# Reshaping a nanobody against an IrmA family protein

The nanobody covered a patch of strands and an adjoining loop on an IrmA family protein from an unclassified Serratia. The strands offered mostly hydrophobic side chains, while the loop offered amides for hydrogen bonding.

Target sequence: MKTALLVGLSALSLPSWAVIELWHSDTVWANQGMCAATFTLDGGGSDGSGRGIGRLEIAIDVLDKSGKRLDSDTLEVEPFSDSEATRYQTAQLIGEDYCKDNLIINVTRVTEAVNGKMRVLPLSALGSRDFKPFTVNIAGKE

Starting nanobody: QVQLQESGGGLVQAGGSLRLSCAASGSIIAGNFAGWYRQAPGKQREFVAISLFGASKYAGSVKGRFTISRDNAKNTVYLQMNSLEPEDTAVYYCNVQKDDDDYWGQGTQVTVSA

The two are predicted to dock like this:
């Protein structure tokens, strides 16, 4: 009898948190050897709950194409309201390393702030899309 | 021709604060890199801070003490300098990059006395 398994699967199919997709969408060159890497996030838009997604702090390791860690950084993302108008957010990282091609942006931790209260989200709350030249990897995902 | 004008420099005691402003005579701040550099006597000009949209980067020597910000409607970029040290004494220059062009102000003197 697999009745308990089917109930468990049904409960898991109704998560309280939409998956937030993250990808590298652009690189802008600056003076003095600096670049800004722009990342786009899709928060899924409105689900009618009245509940949005708070400000995110996304910890990342910057890896070269061989997987060697060059640096670490934090991507700060403005909140998503429960609205199609804030379905997408962008955020930038600035630094010399972001002028390189084919970096791997390895996400290691995601923290959400809501009304001054911080919580660590499961990394399964993020997904990635493939865009060049940077790859976004979610640590511990297959 | 667009020009940048720094202001807000002056003499301050160690531990004090100053806020520098850089006003552009045209619409070149929004959507472009804007930053601050400084040059002390006998030294090369050095990076202080840079911003693009809501992101920023700081030189290690000023991180946590200095904050760059911008007001695109006023075509102005700011540098809030807190916990000033004598080593911060320099002429501070505003820089804006638009396409392949660099715009520089004439500089404003900041002097931090012990």
């Amino acid at each position: 009898m697999k009745t308990a398994l089917l109930v468990g699967l049904s409960a898991l199919s109704l998560p309280s948190w939409a998956v937030i997709e993250l990808w590298h969408s652009d690189t802008v060159w600056a003076n003095q050897g600096m670049c800004a890497a722009t990342f786009t996030l899709d928060g899924g838009g409105s689900d009618g709950s009245g509940r949005g997604i708070g400000r995110l702090e996304i910890a990342i390791d910057v890896l070269d194409k061989s997987g060697k860690r060059l640096d670490s950084d934090t991507l700060e993302v403005e909140p998503f309201s429960d609205s199609e108008a804030t379905r997408y957010q962008t955020a930038q990282l600035i630094g010399e390393d972001y002028c390189k091609d084919n970096l791997i942006i390895n996400v290691t931790r995601v923290t959400e702030a809501v009304n001054g209260k911080m919580r660590v989200l499961p990394l399964s709350a993020l997904g990635s899309r493939d865009f060049k030249p940077f790859t976004v990897n979610i640590a511990g995902k297959e | 021709q667009v020009q940048l004008q720094e202001s807000g420099g002056g003499l301050v005691q160690a531990g004090g604060s100053l806020r520098l402003s850089c006003a552009a005579s045209g619409s070149i701040i929004a959507g472009n890199f804007a930053g601050w550099y400084r040059q002390a006597p006998g030294k090369q000009r050095e990076f202080v801070a840079i911003s693009l949209f809501g992101a920023s980067k700081y030189a290690g020597s000023v991180k946590g003490r200095f904050t760059i910000s911008r007001d695109n409607a006023k075509n102005t970029v700011y540098l809030q300098m807190n916990s000033l040290e004598p080593e911060d004494t320099a002429v501070y220059y505003c820089n804006v990059q638009k396409d392949d062009d660099d715009y520089w102000g004439q500089g404003t003197q900041v002097t931090v006395s012990a």

On the target, Val28, Trp29, Ala30, Met34, Ala36, Gln92 and Ile94 lay in the strands, and Asn31 and Gln32 in the loop. Numbering is sequential along each chain, not by an antibody scheme. Each mutant was made from, and compared with, the best nanobody so far, called the parent. All structures and outcomes here are computed predictions, plausible but never measured.

## Mutant 1

Phenylalanine 33 to glycine in CDR1 came with aspartate 102 to asparagine in CDR3. Phe33 had rested on target Val28, Trp29, Ala30 and Ala36, and Asp102 had hydrogen-bonded to target Asn31. The pair underperformed in silico and could not be placed reliably. Losing the ring probably left a hydrophobic patch uncovered.

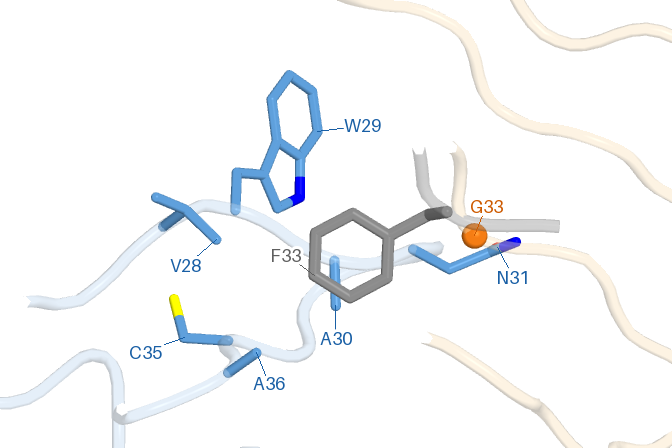
Phenylalanine 33 (gray) to glycine (orange), with target residues in blue, including Val28, Trp29 and Ala36. Only one of the repeated predictions is pictured each time, with dashes for its possible hydrogen bonds; the text counts only contacts that most of the models share.

## Mutant 2

CDR2 received leucine 52 to methionine, phenylalanine 53 to threonine and lysine 57 to phenylalanine. Leu52 had grazed target Ala36, Gln92 and Ile94, while Phe53 had met target Gln92, and Lys57 target Ile94. The calculation strongly disfavored the mutant, leaving no dependable structure to explain why.

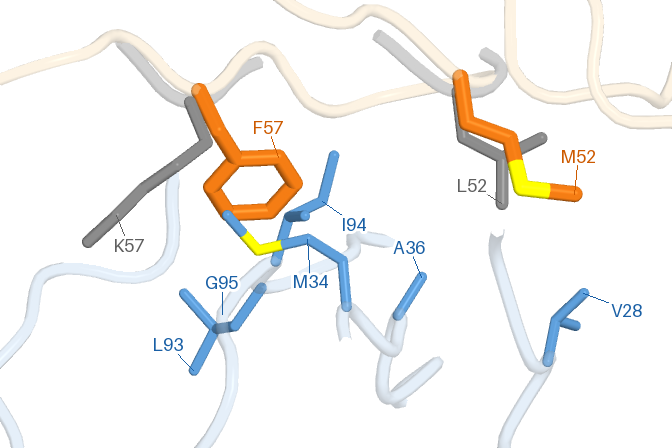
Lysine 57 to phenylalanine and leucine 52 to methionine, overlaid on the parent's pose near target Met34, Ala36 and Ile94.

## Mutant 3

Leucine 52 to phenylalanine and lysine 57 to histidine replaced two neighbors of target Ile94. This mutant outperformed the parent in silico and took its place. Phe52 packed against target Ala36, Gln92 and Ile94. His57 touched target Met34, Ile94 and Gly95 and hydrogen-bonded to the Ile94 backbone. One or both rings may have fitted the strands more snugly.

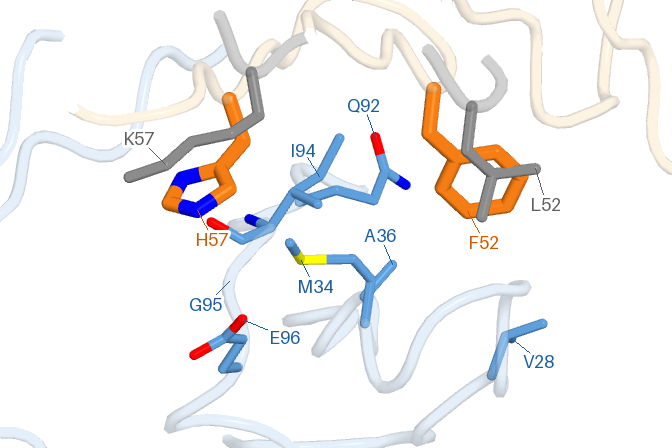
Leucine 52 to phenylalanine and lysine 57 to histidine, beside target Met34, Ala36, Gln92 and Ile94.

## Mutant 4

Isoleucine 50 to lysine, phenylalanine 52 to tryptophan and alanine 55 to phenylalanine all fell in CDR2. Ile50 had brushed target Ala30 and Ile94, and the other two had shared target Gln92 and Ile94. The result was far inferior by the score, with no credible placement. Crowding, or a charge beside hydrophobic residues, could have been responsible.

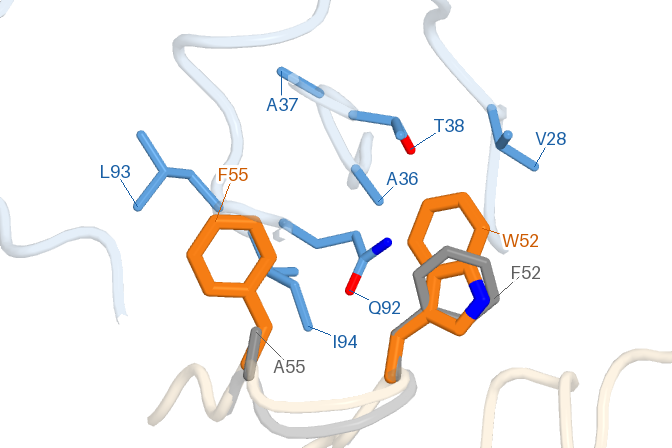
Phenylalanine 52 to tryptophan and alanine 55 to phenylalanine, overlaid on the parent's pose near target Ala36, Gln92 and Ile94.

## Mutant 5

Phenylalanine 52 to methionine replaced the ring on target Ala36, Gln92 and Ile94, and aspartate 102 to histidine replaced a partner of target Asn31. The mutant underperformed badly in silico, and its position was uncertain. Lost ring packing or a lost hydrogen bond may have contributed.

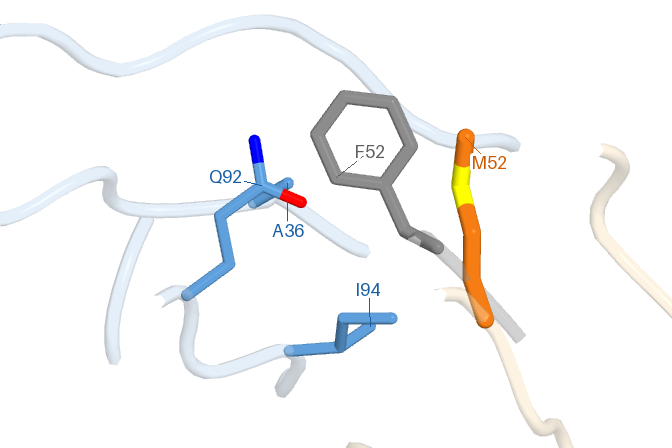
Phenylalanine 52 to methionine, with target Ala36, Gln92 and Ile94.

## Mutant 6

Phenylalanine 33 to isoleucine and phenylalanine 52 to leucine exchanged two rings that met target Ala36. The calculation heavily disfavored the pair and settled on no clear arrangement. Smaller, branched side chains probably covered the strands less well, although the starting nanobody had accommodated Leu52.

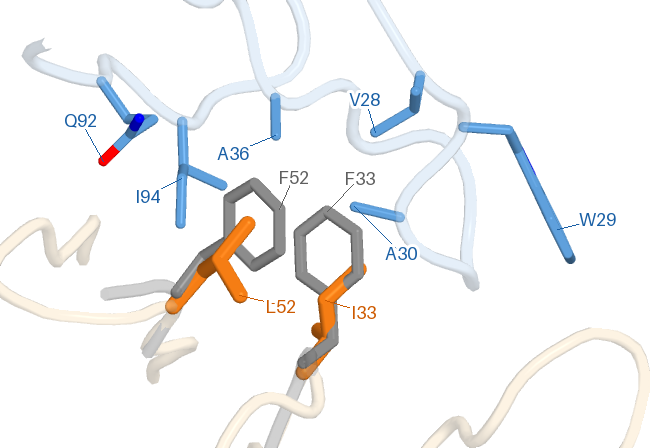
Phenylalanine 52 to leucine and phenylalanine 33 to isoleucine, near target Val28, Ala36 and Ile94.

## Mutant 7

Phenylalanine 33 to methionine accompanied isoleucine 50 to valine. Phe33 had covered target Val28, Ala30 and Ala36, whereas Ile50 had made only glancing contact. By the score this mutant was much inferior, and it lacked a trustworthy pose. Flexible methionine may have been a poor substitute for a flat ring.

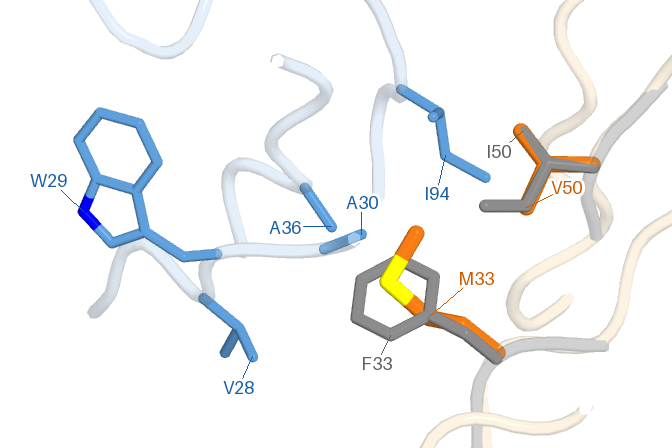
Phenylalanine 33 to methionine and isoleucine 50 to valine, overlaid on the parent's pose near target Val28, Ala30 and Ile94.

## Mutant 8

Phenylalanine 53 to tyrosine, against target Gln92, was paired with glutamine 97 to tryptophan in CDR3. Gln97 had hydrogen-bonded to the target's Asn31 side chain and its Trp29 and Asn31 backbone. The mutant was disfavored by the calculation. Tyr53 kept its contact, but Trp97 lay on target Trp29, Ala30 and Asn31 without those bonds, a likely cost.

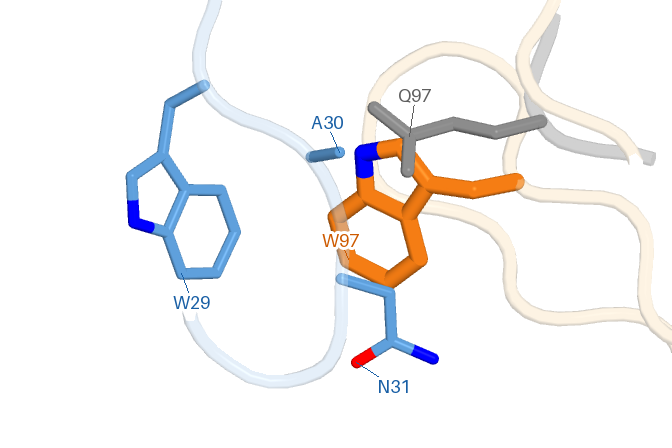
Glutamine 97 to tryptophan, with target Trp29, Ala30 and Asn31.

## Mutant 9

Phenylalanine 33 to tryptophan, phenylalanine 53 to leucine and glutamine 97 to aspartate came together. The old residues had touched the target's Val28 patch, Gln92 and Asn31 region, respectively. Superior by the score, this mutant became the parent.

Trp33 reached further, to target Trp29, Cys35 and Ile94, and Leu53 stayed on target Gln92. Asp97 hydrogen-bonded to the side chain and backbone of target Asn31, against which binder Asp102 now packed. Binder Phe52, however, lost target Gln92 and Ile94. A short hydrogen-bond acceptor may have suited the loop, but no substitution was tested alone.

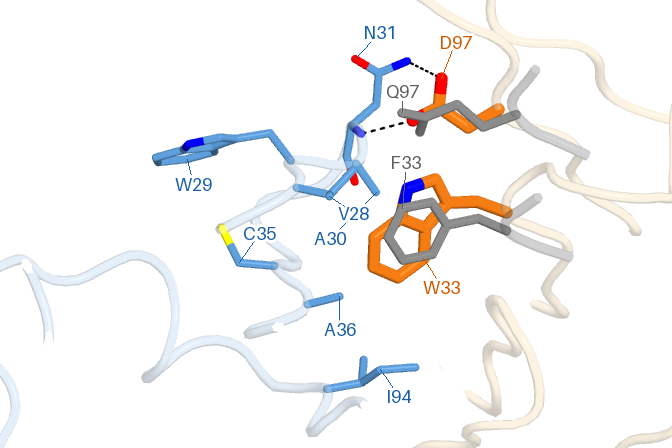
Phenylalanine 33 to tryptophan and glutamine 97 to aspartate, near target Trp29, Asn31, Cys35 and Ile94.

## Mutant 10

Tryptophan 33 to tyrosine changed the ring spanning the strands, and aspartate 97 to leucine changed a partner of target Asn31. The mutant greatly underperformed in silico, with no reliable complex. Leucine's side chain cannot hydrogen-bond, and tyrosine may have pushed a hydroxyl into hydrophobic surroundings.

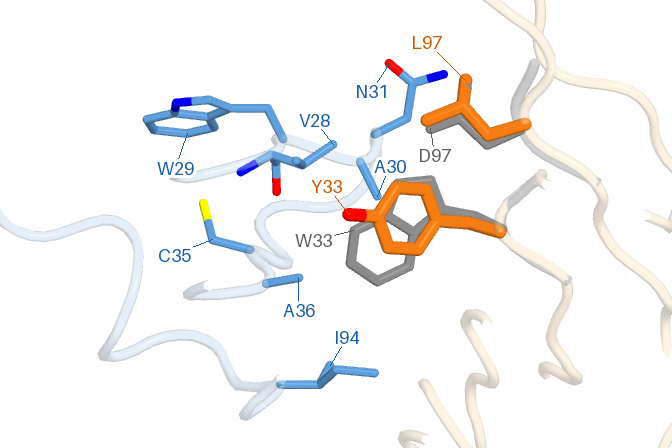
Tryptophan 33 to tyrosine and aspartate 97 to leucine, overlaid on the parent's pose near target Val28, Asn31 and Ala36.

## Mutant 11

Tryptophan 33 to tyrosine joined serine 51 to alanine and histidine 57 to serine. All three old residues had touched target Ile94, Ser51 only faintly. The calculation sharply disfavored the combination and left its placement unresolved. Tyrosine was again a suspect, as was serine's short reach.

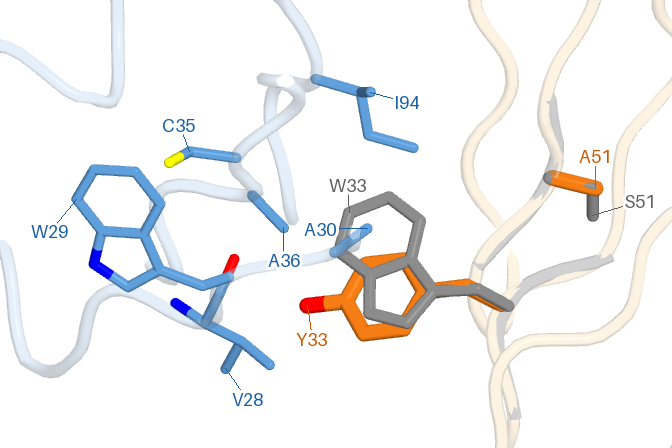
Tryptophan 33 to tyrosine and serine 51 to alanine, overlaid on the parent's pose near target Val28, Ala36 and Ile94.

## Mutant 12

Tryptophan 33 to phenylalanine and histidine 57 to lysine restored two starting residues. Trp33 had spanned the strands, and His57 had bonded to the backbone of target Ile94. The mutant was about level by the score, so the parent stayed.

Phe33 kept only target Val28, Ala30 and Ala36, and Lys57 only target Ile94, while binder Phe52 regained target Gln92. The extra contacts of Trp33 and His57 thus seemed dispensable, suggesting that the earlier gains owed more to their companion substitutions.

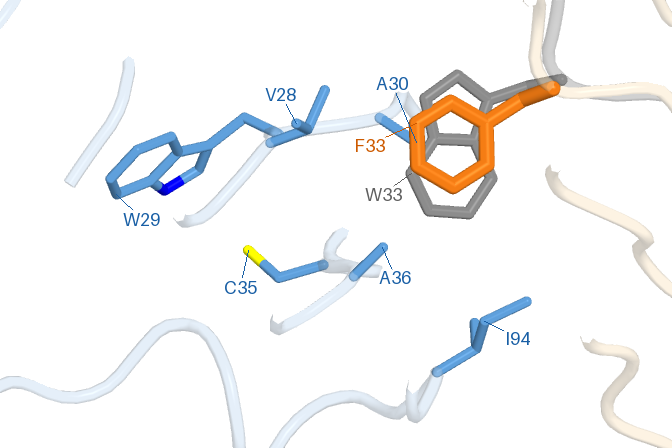
Tryptophan 33 to phenylalanine, near target Val28, Ala30, Ala36 and Ile94.

## Mutant 13

Alanine 55 to valine came with aspartate 101 to tyrosine in CDR3. Ala55 had sat against target Gln92 and Ile94, and Asp101 had skimmed target Asn31. The pair underperformed in silico. Both new residues kept the same contacts, which left the result unexplained.

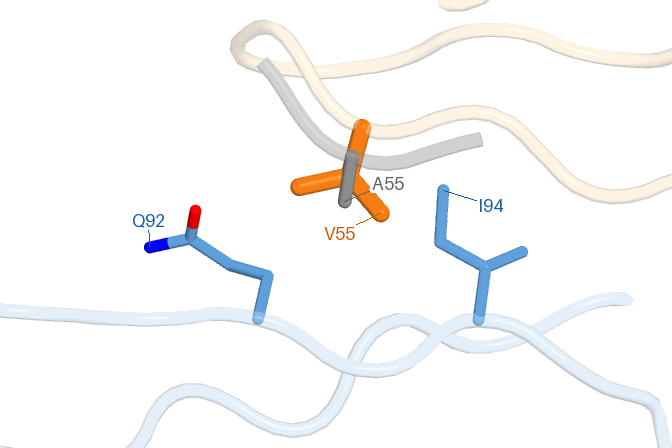
Alanine 55 to valine, with target Gln92 and Ile94.

## Mutant 14

Leucine 53 to threonine and alanine 55 to isoleucine altered two residues resting on target Gln92. The mutant proved far inferior by the score and could not be positioned with confidence. Like valine and phenylalanine before it, isoleucine may have been too bulky for position 55.

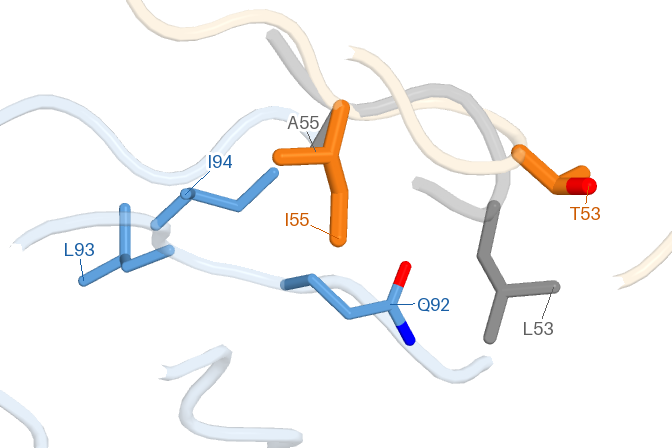
Alanine 55 to isoleucine and leucine 53 to threonine, overlaid on the parent's pose near target Gln92, Leu93 and Ile94.

## Mutant 15

Leucine 53 to glutamine was combined with histidine 57 to tryptophan. Leu53 had touched target Gln92, and His57 target Met34, Ile94 and Gly95. The calculation strongly disfavored the pair. Yet Gln53 added a hydrogen bond to target Gln92, and Trp57 reached target Glu96. The backbone bond to target Ile94 vanished, but mutant 12 had tolerated that, so the contacts offered no clear explanation.

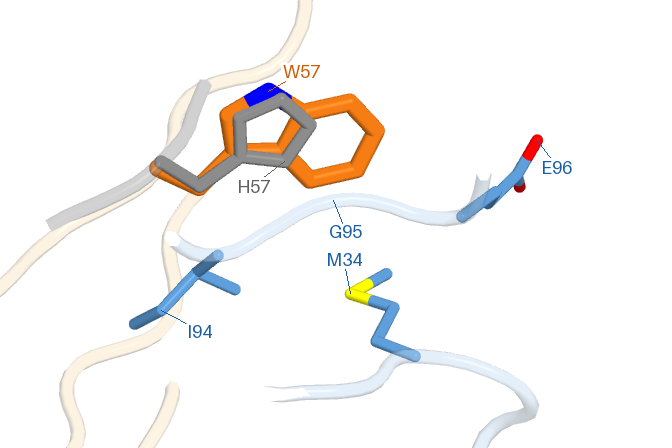
Histidine 57 to tryptophan, with target Met34, Ile94, Gly95 and Glu96.

## Mutant 16

Phenylalanine 52 to histidine replaced the ring on target Val28 and Ala36, and histidine 57 to tyrosine the ring on target Met34, Ile94 and Gly95. In silico the mutant underperformed severely, without a convincing pose. Position 52 may have needed a nonpolar ring, or position 57 something slimmer than tyrosine.

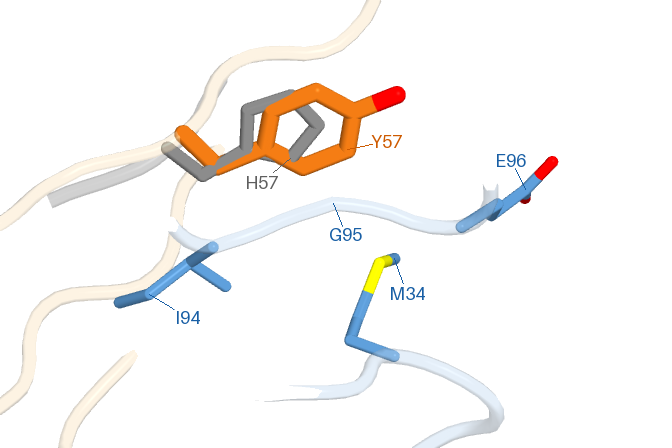
Histidine 57 to tyrosine, with target Met34, Ile94, Gly95 and Glu96.

## Mutant 17

Isoleucine 29 to glycine in CDR1 and glycine 54 to arginine in CDR2 changed residues with no consistent target contact. The calculation favored this mutant, which became the parent. Gly29 still made no lasting contact, but Arg54 reached Glu78 in a target loop, and binder Phe52 regained target Gln92. Opposite charges plausibly helped, although Gly29 could also have reshaped CDR1.

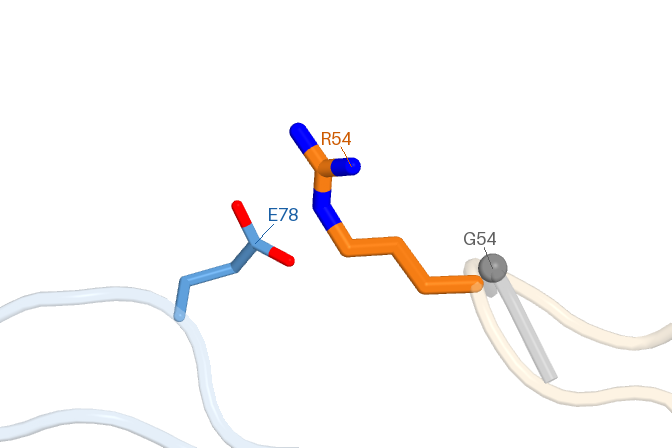
Glycine 54 to arginine, with target Glu78.

## Mutant 18

Isoleucine 28 to leucine accompanied tryptophan 33 to phenylalanine in CDR1. Binder Ile28 had lacked a regular partner, while Trp33 had spanned the strands, including target Met34. The calculation rated the mutant about equal, and the parent was retained.

Leu28 found no partner either, and Phe33 covered just target Val28, Ala30 and Ala36. Binder Phe52 gained target Ile94, perhaps compensating, while binder Asp102 and Trp104 lost target Gln32.

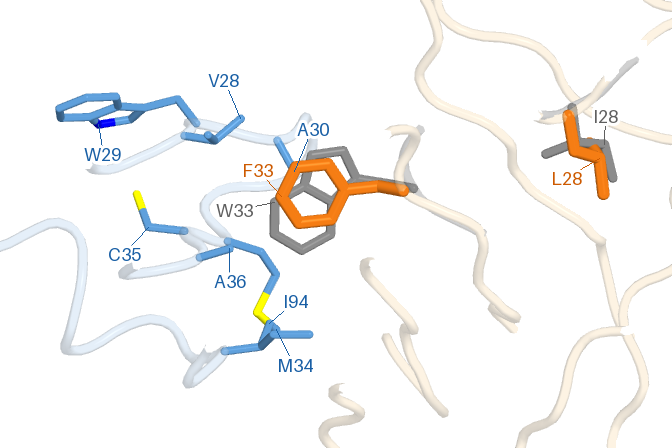
Tryptophan 33 to phenylalanine and isoleucine 28 to leucine, with target Val28, Ala30, Met34 and Ala36.

## What the predictions favored

Mutant 17 was the best design, far superior to the start by the score, with a moderately confident predicted interface. It carried Gly29, Trp33, Phe52, Leu53, Arg54, His57 and Asp97.

Final nanobody: QVQLQESGGGLVQAGGSLRLSCAASGSIGAGNWAGWYRQAPGKQREFVAISFLRASHYAGSVKGRFTISRDNAKNTVYLQMNSLEPEDTAVYYCNVDKDDDDYWGQGTQVTVSA

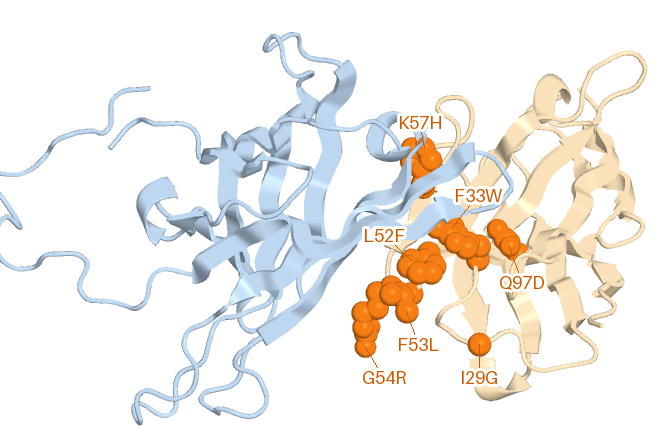
The final complex, with the target pale blue, the nanobody pale orange and side chains changed from the start as orange spheres.

Over the target's hydrophobic strands, the predictions favored tryptophan or phenylalanine at binder position 33, phenylalanine at 52, a hydrophobic residue such as leucine at 53, and a small alanine at 55. Histidine or lysine served at 57, while binder Phe47 and Ile50 covered target Met34.

At the polar edges, they favored hydrogen-bonding side chains, here aspartates, at binder positions 97 and 102, facing target Asn31 and Gln32. Framework Tyr37 and Trp104 also met target Gln32, and arginine at 54 appeared to complement target Glu78.

Because substitutions always came in groups, each preference remains an inference. The disfavored designs suggested avoiding tyrosine or nonaromatic residues at binder position 33, replacements for Phe52, polar residues at 53, extra bulk at 55, large aromatics at 57 and hydrophobic side chains at 97.